# Designing a nanobody against a DUF4911 domain-containing protein

The target is a DUF4911 domain-containing protein from Nitrospinota: MQPPHTDSVQWILEVEPKDIAYIVGTFEAYDGLAVVRTLDPKRGHIELMITPDFESDVASVVEALSREIPVQILSR

The starting nanobody, numbered sequentially rather than by an antibody scheme: QLQLVESGGGLVQAGGSLRLSCTASGSIYIMGWFRQGPGKEREFVAVISWERGSTYYVDSVKGRFTISRDNAKNTLYLQMNSLKSEDTAVYYCAAYDGRDLGYGYWGKGTRVTVSS

This is the structural model for those sequences.
Amino acid sequence: MQPPHTDSVQWILEVEPKDIAYIVGTFEAYDGLAVVRTLDPKRGHIELMITPDFESDVASVVEALSREIPVQILSR
Amino acid sequence: QLQLVESGGGLVQAGGSLRLSCTASGSIYIMGWFRQGPGKEREFVAVISWERGSTYYVDSVKGRFTISRDNAKNTLYLQMNSLKSEDTAVYYCAAYDGRDLGYGYWGKGTRVTVSS
Repeated sequence: MQPPHTDSVQWILEVEPKDIAYIVGTFEAYDGLAVVRTLDPKRGHIELMITPDFESDVASVVEALSREIPVQILSR
Repeated sequence: QLQLVESGGGLVQAGGSLRLSCTASGSIYIMGWFRQGPGKEREFVAVISWERGSTYYVDSVKGRFTISRDNAKNTLYLQMNSLKSEDTAVYYCAAYDGRDLGYGYWGKGTRVTVSS
């Protein structure tokens, strides 16, 4: 078993490139849920590094966003 | 139900400025601006966190637009400087009230026309 180097949980999302700023801005505005960064702006891939205690809250935010724009979870 | 009312749109010459306002009827966690140009899909412009005041902008408006809020008036602003014809759009205010994380409320929009 590898020793842990972080307690973060990684999610990769895919959105349309025009919606990257909305997703990134949303997670930047939600204090303490996740660290967000864009992995591939042309493909709309966004990484969320999530504190484990907040994973269910992130899921709720992603579900709410998916009612407004297309959001796909590529890995979680 | 959170209600949002935009104002401040109008006709302006390229290079000019406008300030948009959006008054909210209730509690806000995050507010932002979107726009829809003629024949285009609605696109994100800017967002602000209500308590902290953290902001984020789409690249095409950075340095020209400033989002801000007045917590006492429950009002969101968008200061638009150095306007270009491509900024012509209906501008929409949007908000999340914090109860349903990510739940969206939208205004009816205010029209901005930038003439050359």

All structures and binding changes here are computed predictions, not measurements.

## Around the target's Ala29 and Tyr30

Q: Binder Ser49 rests against target Ala29. What does Ser49→Ile do?

A: It ranks worse, so the starting design remains the incumbent, the best design so far. The variant cannot be placed reliably on the target. A branched, nonpolar side chain may be too bulky for the space serine occupies.

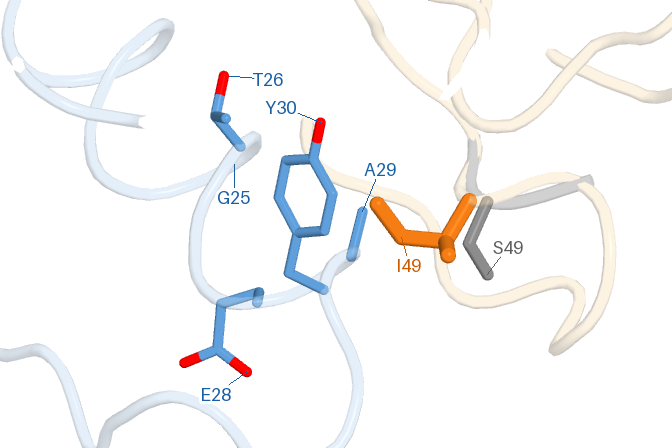
Ser49→Ile laid onto the earlier pose, with the old side chain gray, the new one orange, and target Gly25, Thr26, Glu28, Ala29 and Tyr30 blue. These views use one predicted model apiece and draw its polar contacts as dashes; the description keeps to bonds found in a majority of the models.

Q: Binder Gly98 has no consistent contact with the target. How does Gly98→Leu fare?

A: It brings a large predicted gain and becomes the incumbent. Leu98 lies against target Tyr30, probably covering the ring with nonpolar surface that glycine cannot supply. Elsewhere, binder Tyr56 picks up target Glu28, while binder Tyr29 loses its contact with target Tyr30.

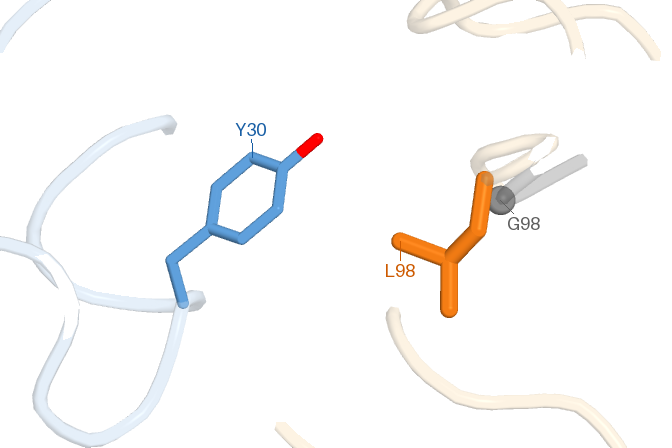
Gly98→Leu beside target Tyr30.

Q: Binder Ile30 sits against target Ala29 and Tyr30. What follows from Ile30→Leu?

A: The modelled interaction gets much weaker, and no dependable binding arrangement emerges. The two side chains match in size and are similarly nonpolar, so the position of the branch probably matters to the fit.

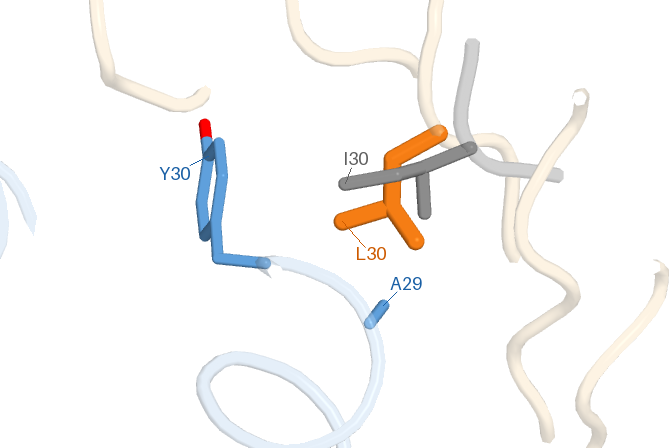
Ile30→Leu with target Ala29 and Tyr30.

## The binder's aromatic contacts

Q: Binder Tyr56 covers target Ala21, Val24, Gly25 and Glu28, and binder Tyr103 meets target Tyr22. What is the effect of Tyr56→Leu + Tyr103→Met?

A: The pair ranks far worse than the incumbent, and its placement is uncertain. Broad rings may cover this target helix better than aliphatic chains do, especially where glycine and alanine leave a shallow surface. Either substitution could be responsible.

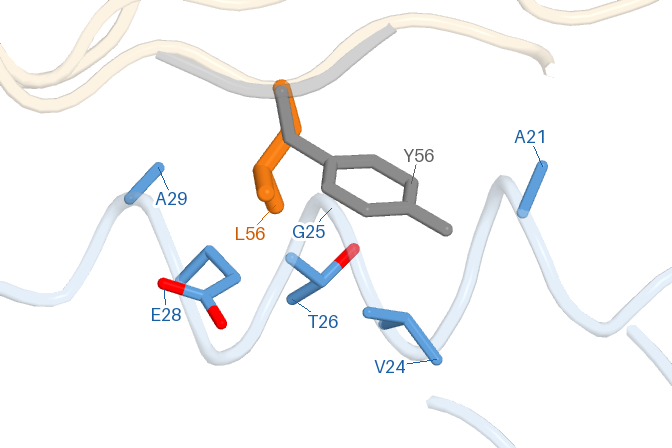
Tyr56→Leu laid onto the earlier pose, near target Ala21, Val24, Gly25 and Glu28.

Q: Binder Tyr29 now only grazes target Ala29 and Asp31. How does Tyr29→Arg compare?

A: It is expected to reduce affinity sharply. Arginine could in principle pair with target Asp31, but there is no reliable complex to support that. The position may prefer an aromatic ring to a flexible, charged chain.

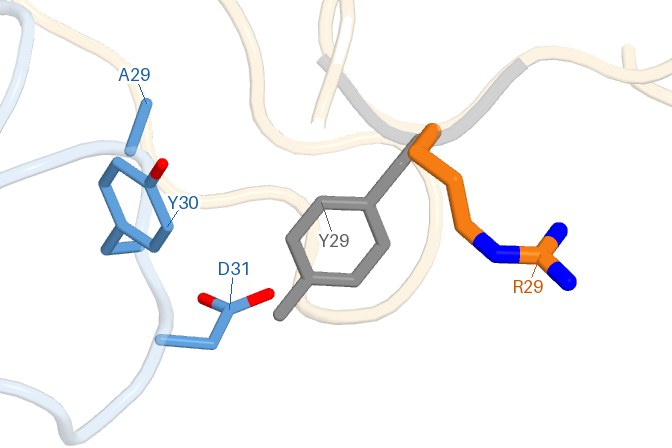
Tyr29→Arg laid onto the earlier pose, with target Ala29, Tyr30 and Asp31.

Q: Binder Tyr96 contacts target Thr26 and Tyr30, and hydrogen-bonds to the latter. What happens with Tyr96→Arg?

A: A large predicted loss follows, with the binder's position unresolved. Arginine can form hydrogen bonds too, but it probably replaces the ring's packing poorly and puts a charge against an uncharged patch.

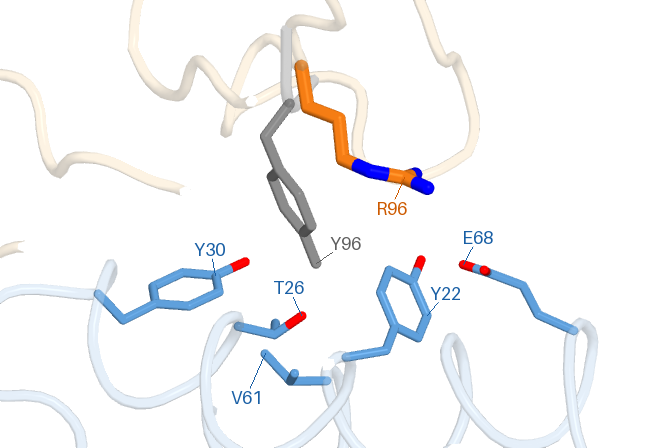
Tyr96→Arg laid onto the earlier pose, among target Tyr22, Thr26, Tyr30, Val61 and Glu68.

Q: Binder Tyr29 still brushes target Ala29 and Asp31, while binder Gly104 has no regular partner on the target. Where does Tyr29→Phe + Gly104→Lys rank?

A: It ranks far better, and both substitutions join Leu98 in the new incumbent. Phe29 lies against target Tyr30, and binder Tyr103 gains a hydrogen bond to target Thr26. Lys104 makes no lasting target contact. Dropping the hydroxyl may help the ring settle, while lysine may restrain the loop or complement the target's net negative charge. Their contributions cannot be separated.

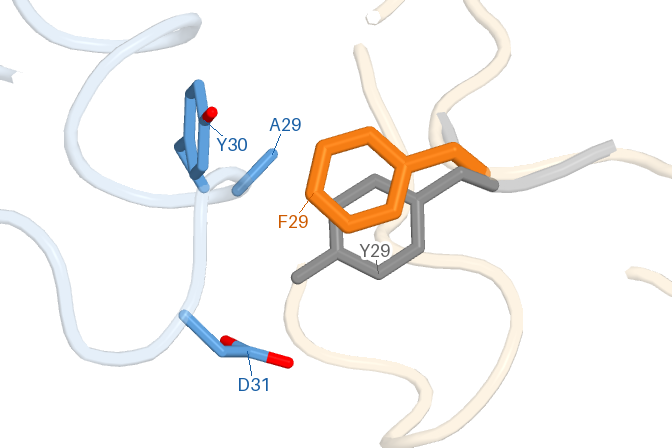
Tyr29→Phe with target Ala29, Tyr30 and Asp31.

Q: Binder Tyr96 leans on target Thr26 and Tyr30, and binder Gly102 just reaches target Glu68. What does Tyr96→Pro + Gly102→Ser do?

A: It greatly weakens the modelled interaction and yields no trustworthy complex. Proline removes the aromatic ring and constrains the backbone, while serine allows fewer backbone shapes than glycine. Either could disturb CDR3, the binder's third binding loop.

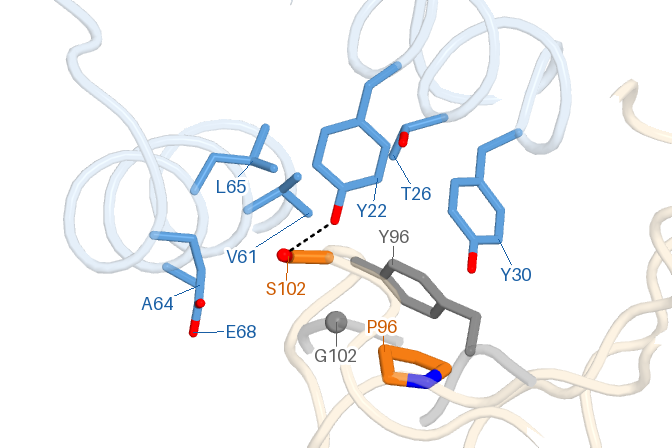
Tyr96→Pro + Gly102→Ser, with target residues including Thr26, Tyr30 and Glu68.

## The target's Ala29 patch and the binder's CDR3

Q: With Phe29 now beside it, binder Ile30 still touches target Ala29 and Tyr30. How does Ile30→Leu fare in this setting?

A: It again ranks far worse. The binder adopts a different pose, with Leu30 against target Phe54 and Asp57. A predicted loss in both backgrounds suggests that isoleucine's shape helps hold the binder at its original site.

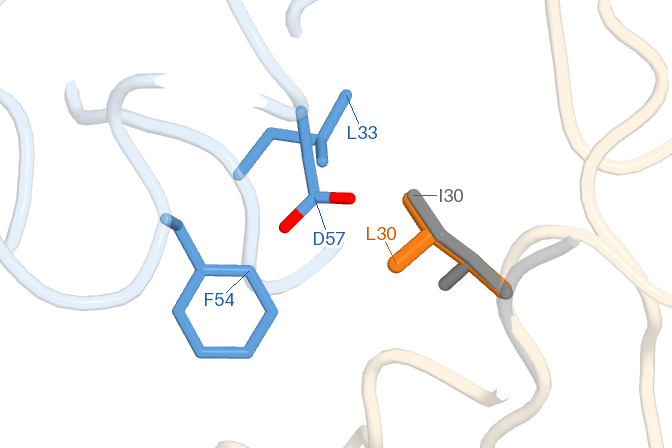
Ile30→Leu, with the old binder laid onto the new pose near target Leu33, Phe54 and Asp57.

Q: In the incumbent, binder Ser49 touches target Ala29 and also hydrogen-bonds to target Asp31. What does Ser49→Ile do here?

A: This time the predicted loss is large, and the variant has no well-defined placement. Isoleucine lacks a hydroxyl for that bond, which may add to the cost of its bulk.

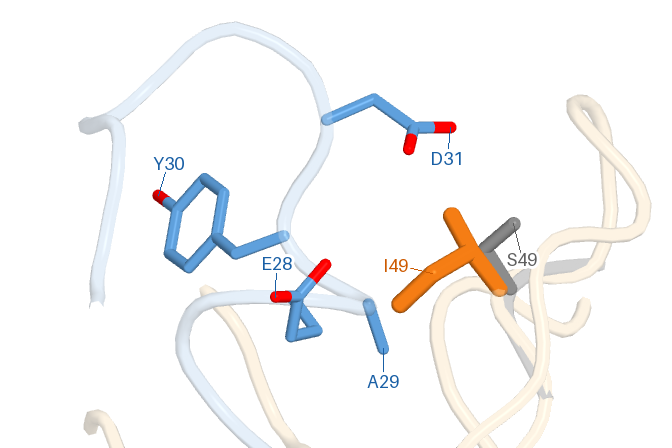
Ser49→Ile laid onto the earlier pose, with target Glu28, Ala29, Tyr30 and Asp31.

Q: Binder Asp97 makes no persistent target contact. What comes of Asp97→Thr?

A: Affinity is expected to fall steeply. The binder sits differently, with Thr97 only skimming target Tyr30. The contacts do not explain the result, though aspartate might support the loop's shape.

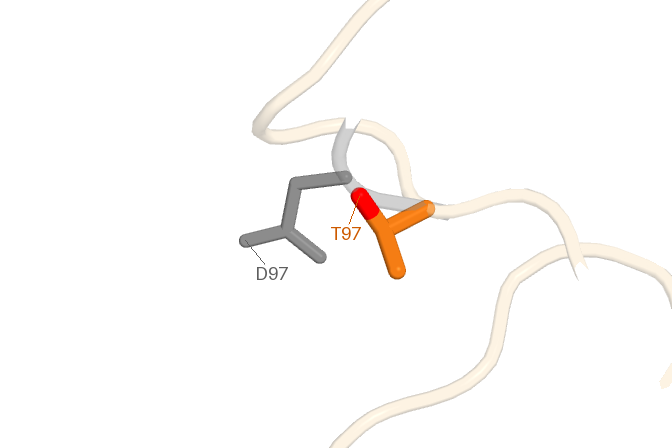
Asp97→Thr, with no target residue close enough to be drawn.

Q: Binder Ser49 engages target Ala29 and Asp31, and binder Tyr96 meets target Thr26 and Tyr30. How does Ser49→Ile + Tyr96→Met compare?

A: The variant ranks far worse, and its pose shifts. Ile49 touches target Glu28 and Ala29 without the bond to Asp31, and Met96 only grazes target Thr26 and Tyr30.

Elsewhere, binder Phe29 reaches target Ala29, binder Val58 reaches target Lys18, and binder Arg52 hydrogen-bonds to the backbone of target Glu28. However, binder Ile30 leaves target Tyr30, and binder Val47 leaves target Gly25 and Ala29. The new contacts apparently cannot make up for looser central packing.

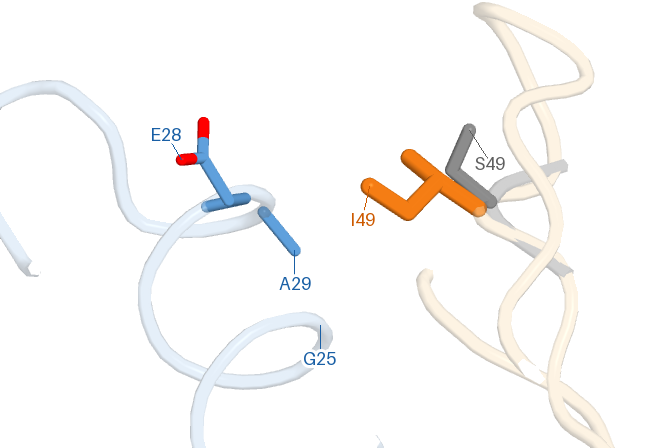
Ser49→Ile, with the old binder laid onto the new pose near target Gly25, Glu28 and Ala29.

Q: Binder Ser49 contacts target Ala29 and Asp31, whereas binder Asp97 has no stable target partner. What about Ser49→Ile + Asp97→Thr?

A: The modelled interaction is much weaker, with no clear binding mode. Each substitution is a predicted loss alone, and neither appears to compensate for the other.

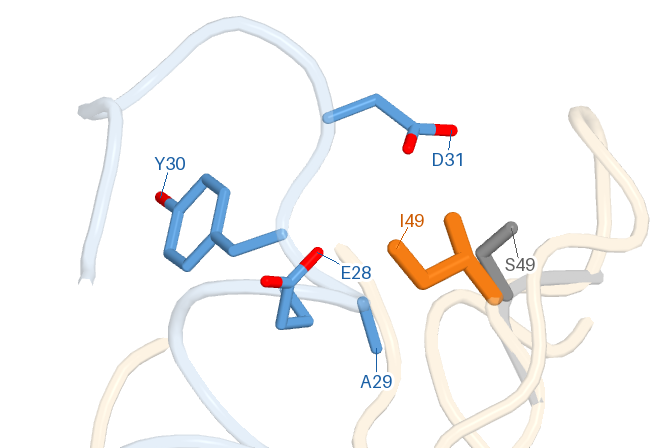
Ser49→Ile laid onto the earlier pose, beside target Glu28, Ala29, Tyr30 and Asp31.

## Around the target's Tyr22 and Thr26

Q: Binder Tyr103 rests on target Tyr22 and hydrogen-bonds to target Thr26, while binder Ser49 meets target Ala29 and Asp31. What does Ser49→Glu + Tyr103→Trp do?

A: It produces a large predicted loss and cannot be positioned with confidence. Glutamate may crowd the site and repel target Asp31, while tryptophan is larger than tyrosine and lacks its hydroxyl. Either or both could matter.

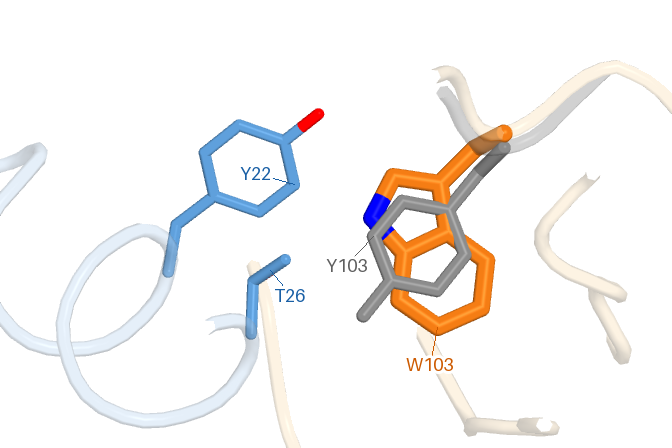
Tyr103→Trp laid onto the earlier pose, with target Tyr22 and Thr26.

Q: Binder Leu98 covers target Tyr30, and binder Tyr103 engages target Tyr22 and Thr26. Where does Leu98→Lys + Tyr103→Lys rank?

A: It ranks far worse than the incumbent. Neither new lysine holds a target contact, and binder Tyr96 loses target Thr26. Binder Leu101 trades target Ser60 for Asp57, while binder Lys104 gains a hydrogen bond to target Tyr22 and a contact with target Glu68. The new charged chains probably favor solvent, leaving the target's tyrosines less well covered.

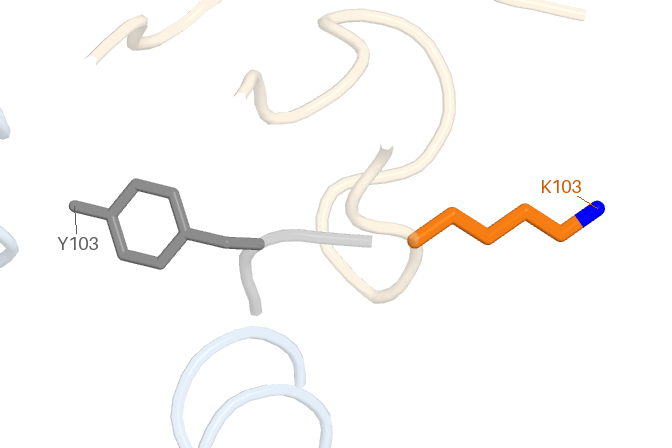
Tyr103→Lys, with the old binder laid onto the new pose and no target residue near enough to be drawn.

Q: Binder Tyr96 touches target Thr26 and Tyr30, and binder Tyr103 contacts target Tyr22 and Thr26. What follows from Tyr96→Lys + Tyr103→Lys?

A: The pair is expected to reduce affinity greatly, and no convincing complex forms in the prediction. Flexible, charged chains likely cannot reproduce the packing of two rings, although neither substitution is tested alone.

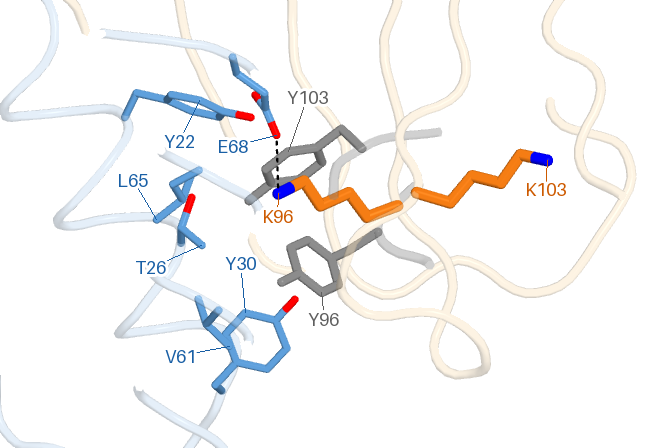
Tyr96→Lys + Tyr103→Lys, with target residues including Tyr22, Thr26, Tyr30 and Glu68.

## The whole interface

The best design carries Tyr29→Phe + Gly98→Leu + Gly104→Lys, ranks far better than the start and has a confidently predicted interface: QLQLVESGGGLVQAGGSLRLSCTASGSIFIMGWFRQGPGKEREFVAVISWERGSTYYVDSVKGRFTISRDNAKNTLYLQMNSLKSEDTAVYYCAAYDLRDLGYKYWGKGTRVTVSS

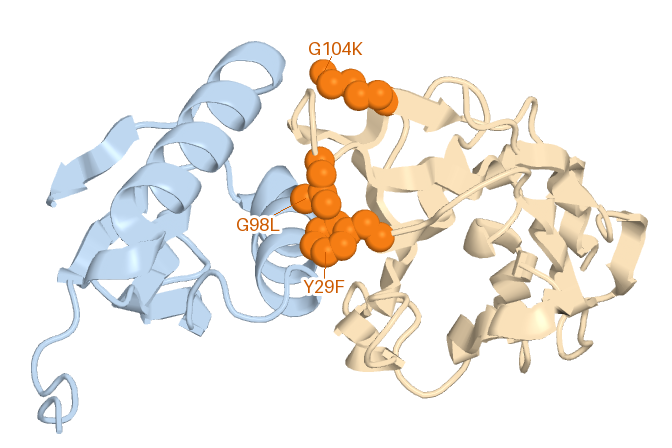
The final complex, with the target pale blue, the binder pale orange and the side chains that differ from the start as orange spheres.

The predictions favor a binder that surrounds target Tyr30 with nonpolar and aromatic side chains: Phe29, Ile30, Tyr96 and Leu98. Of the retained substitutions, only Gly98→Leu shows a predicted gain in isolation. Nearby, they favor a small hydrogen-bonding residue, the binder's Ser49, facing target Ala29 and Asp31.

Along the target helix from Ala21 to Ala29, the favored design keeps binder Tyr56 and Tyr103, though both are changed only in pairs. Binder Phe34, Phe44, Val47 and Val58 add nonpolar cover there. Binder Glu41 forms a salt bridge with target Lys18, binder Arg52 touches target Asp31, and binder Leu101 meets target Ser60, Val61 and Ala64. These supporting positions are never varied, so their preferences remain open.

The predictions disfavor leucine at binder position 30, larger side chains at 49, and the tested variants that put a positive charge at 29, 96, 98 or 103 or otherwise replace Tyr56, Tyr96 or Tyr103. They also favor keeping binder Asp97, so a residue without a target contact should not be assumed free to change.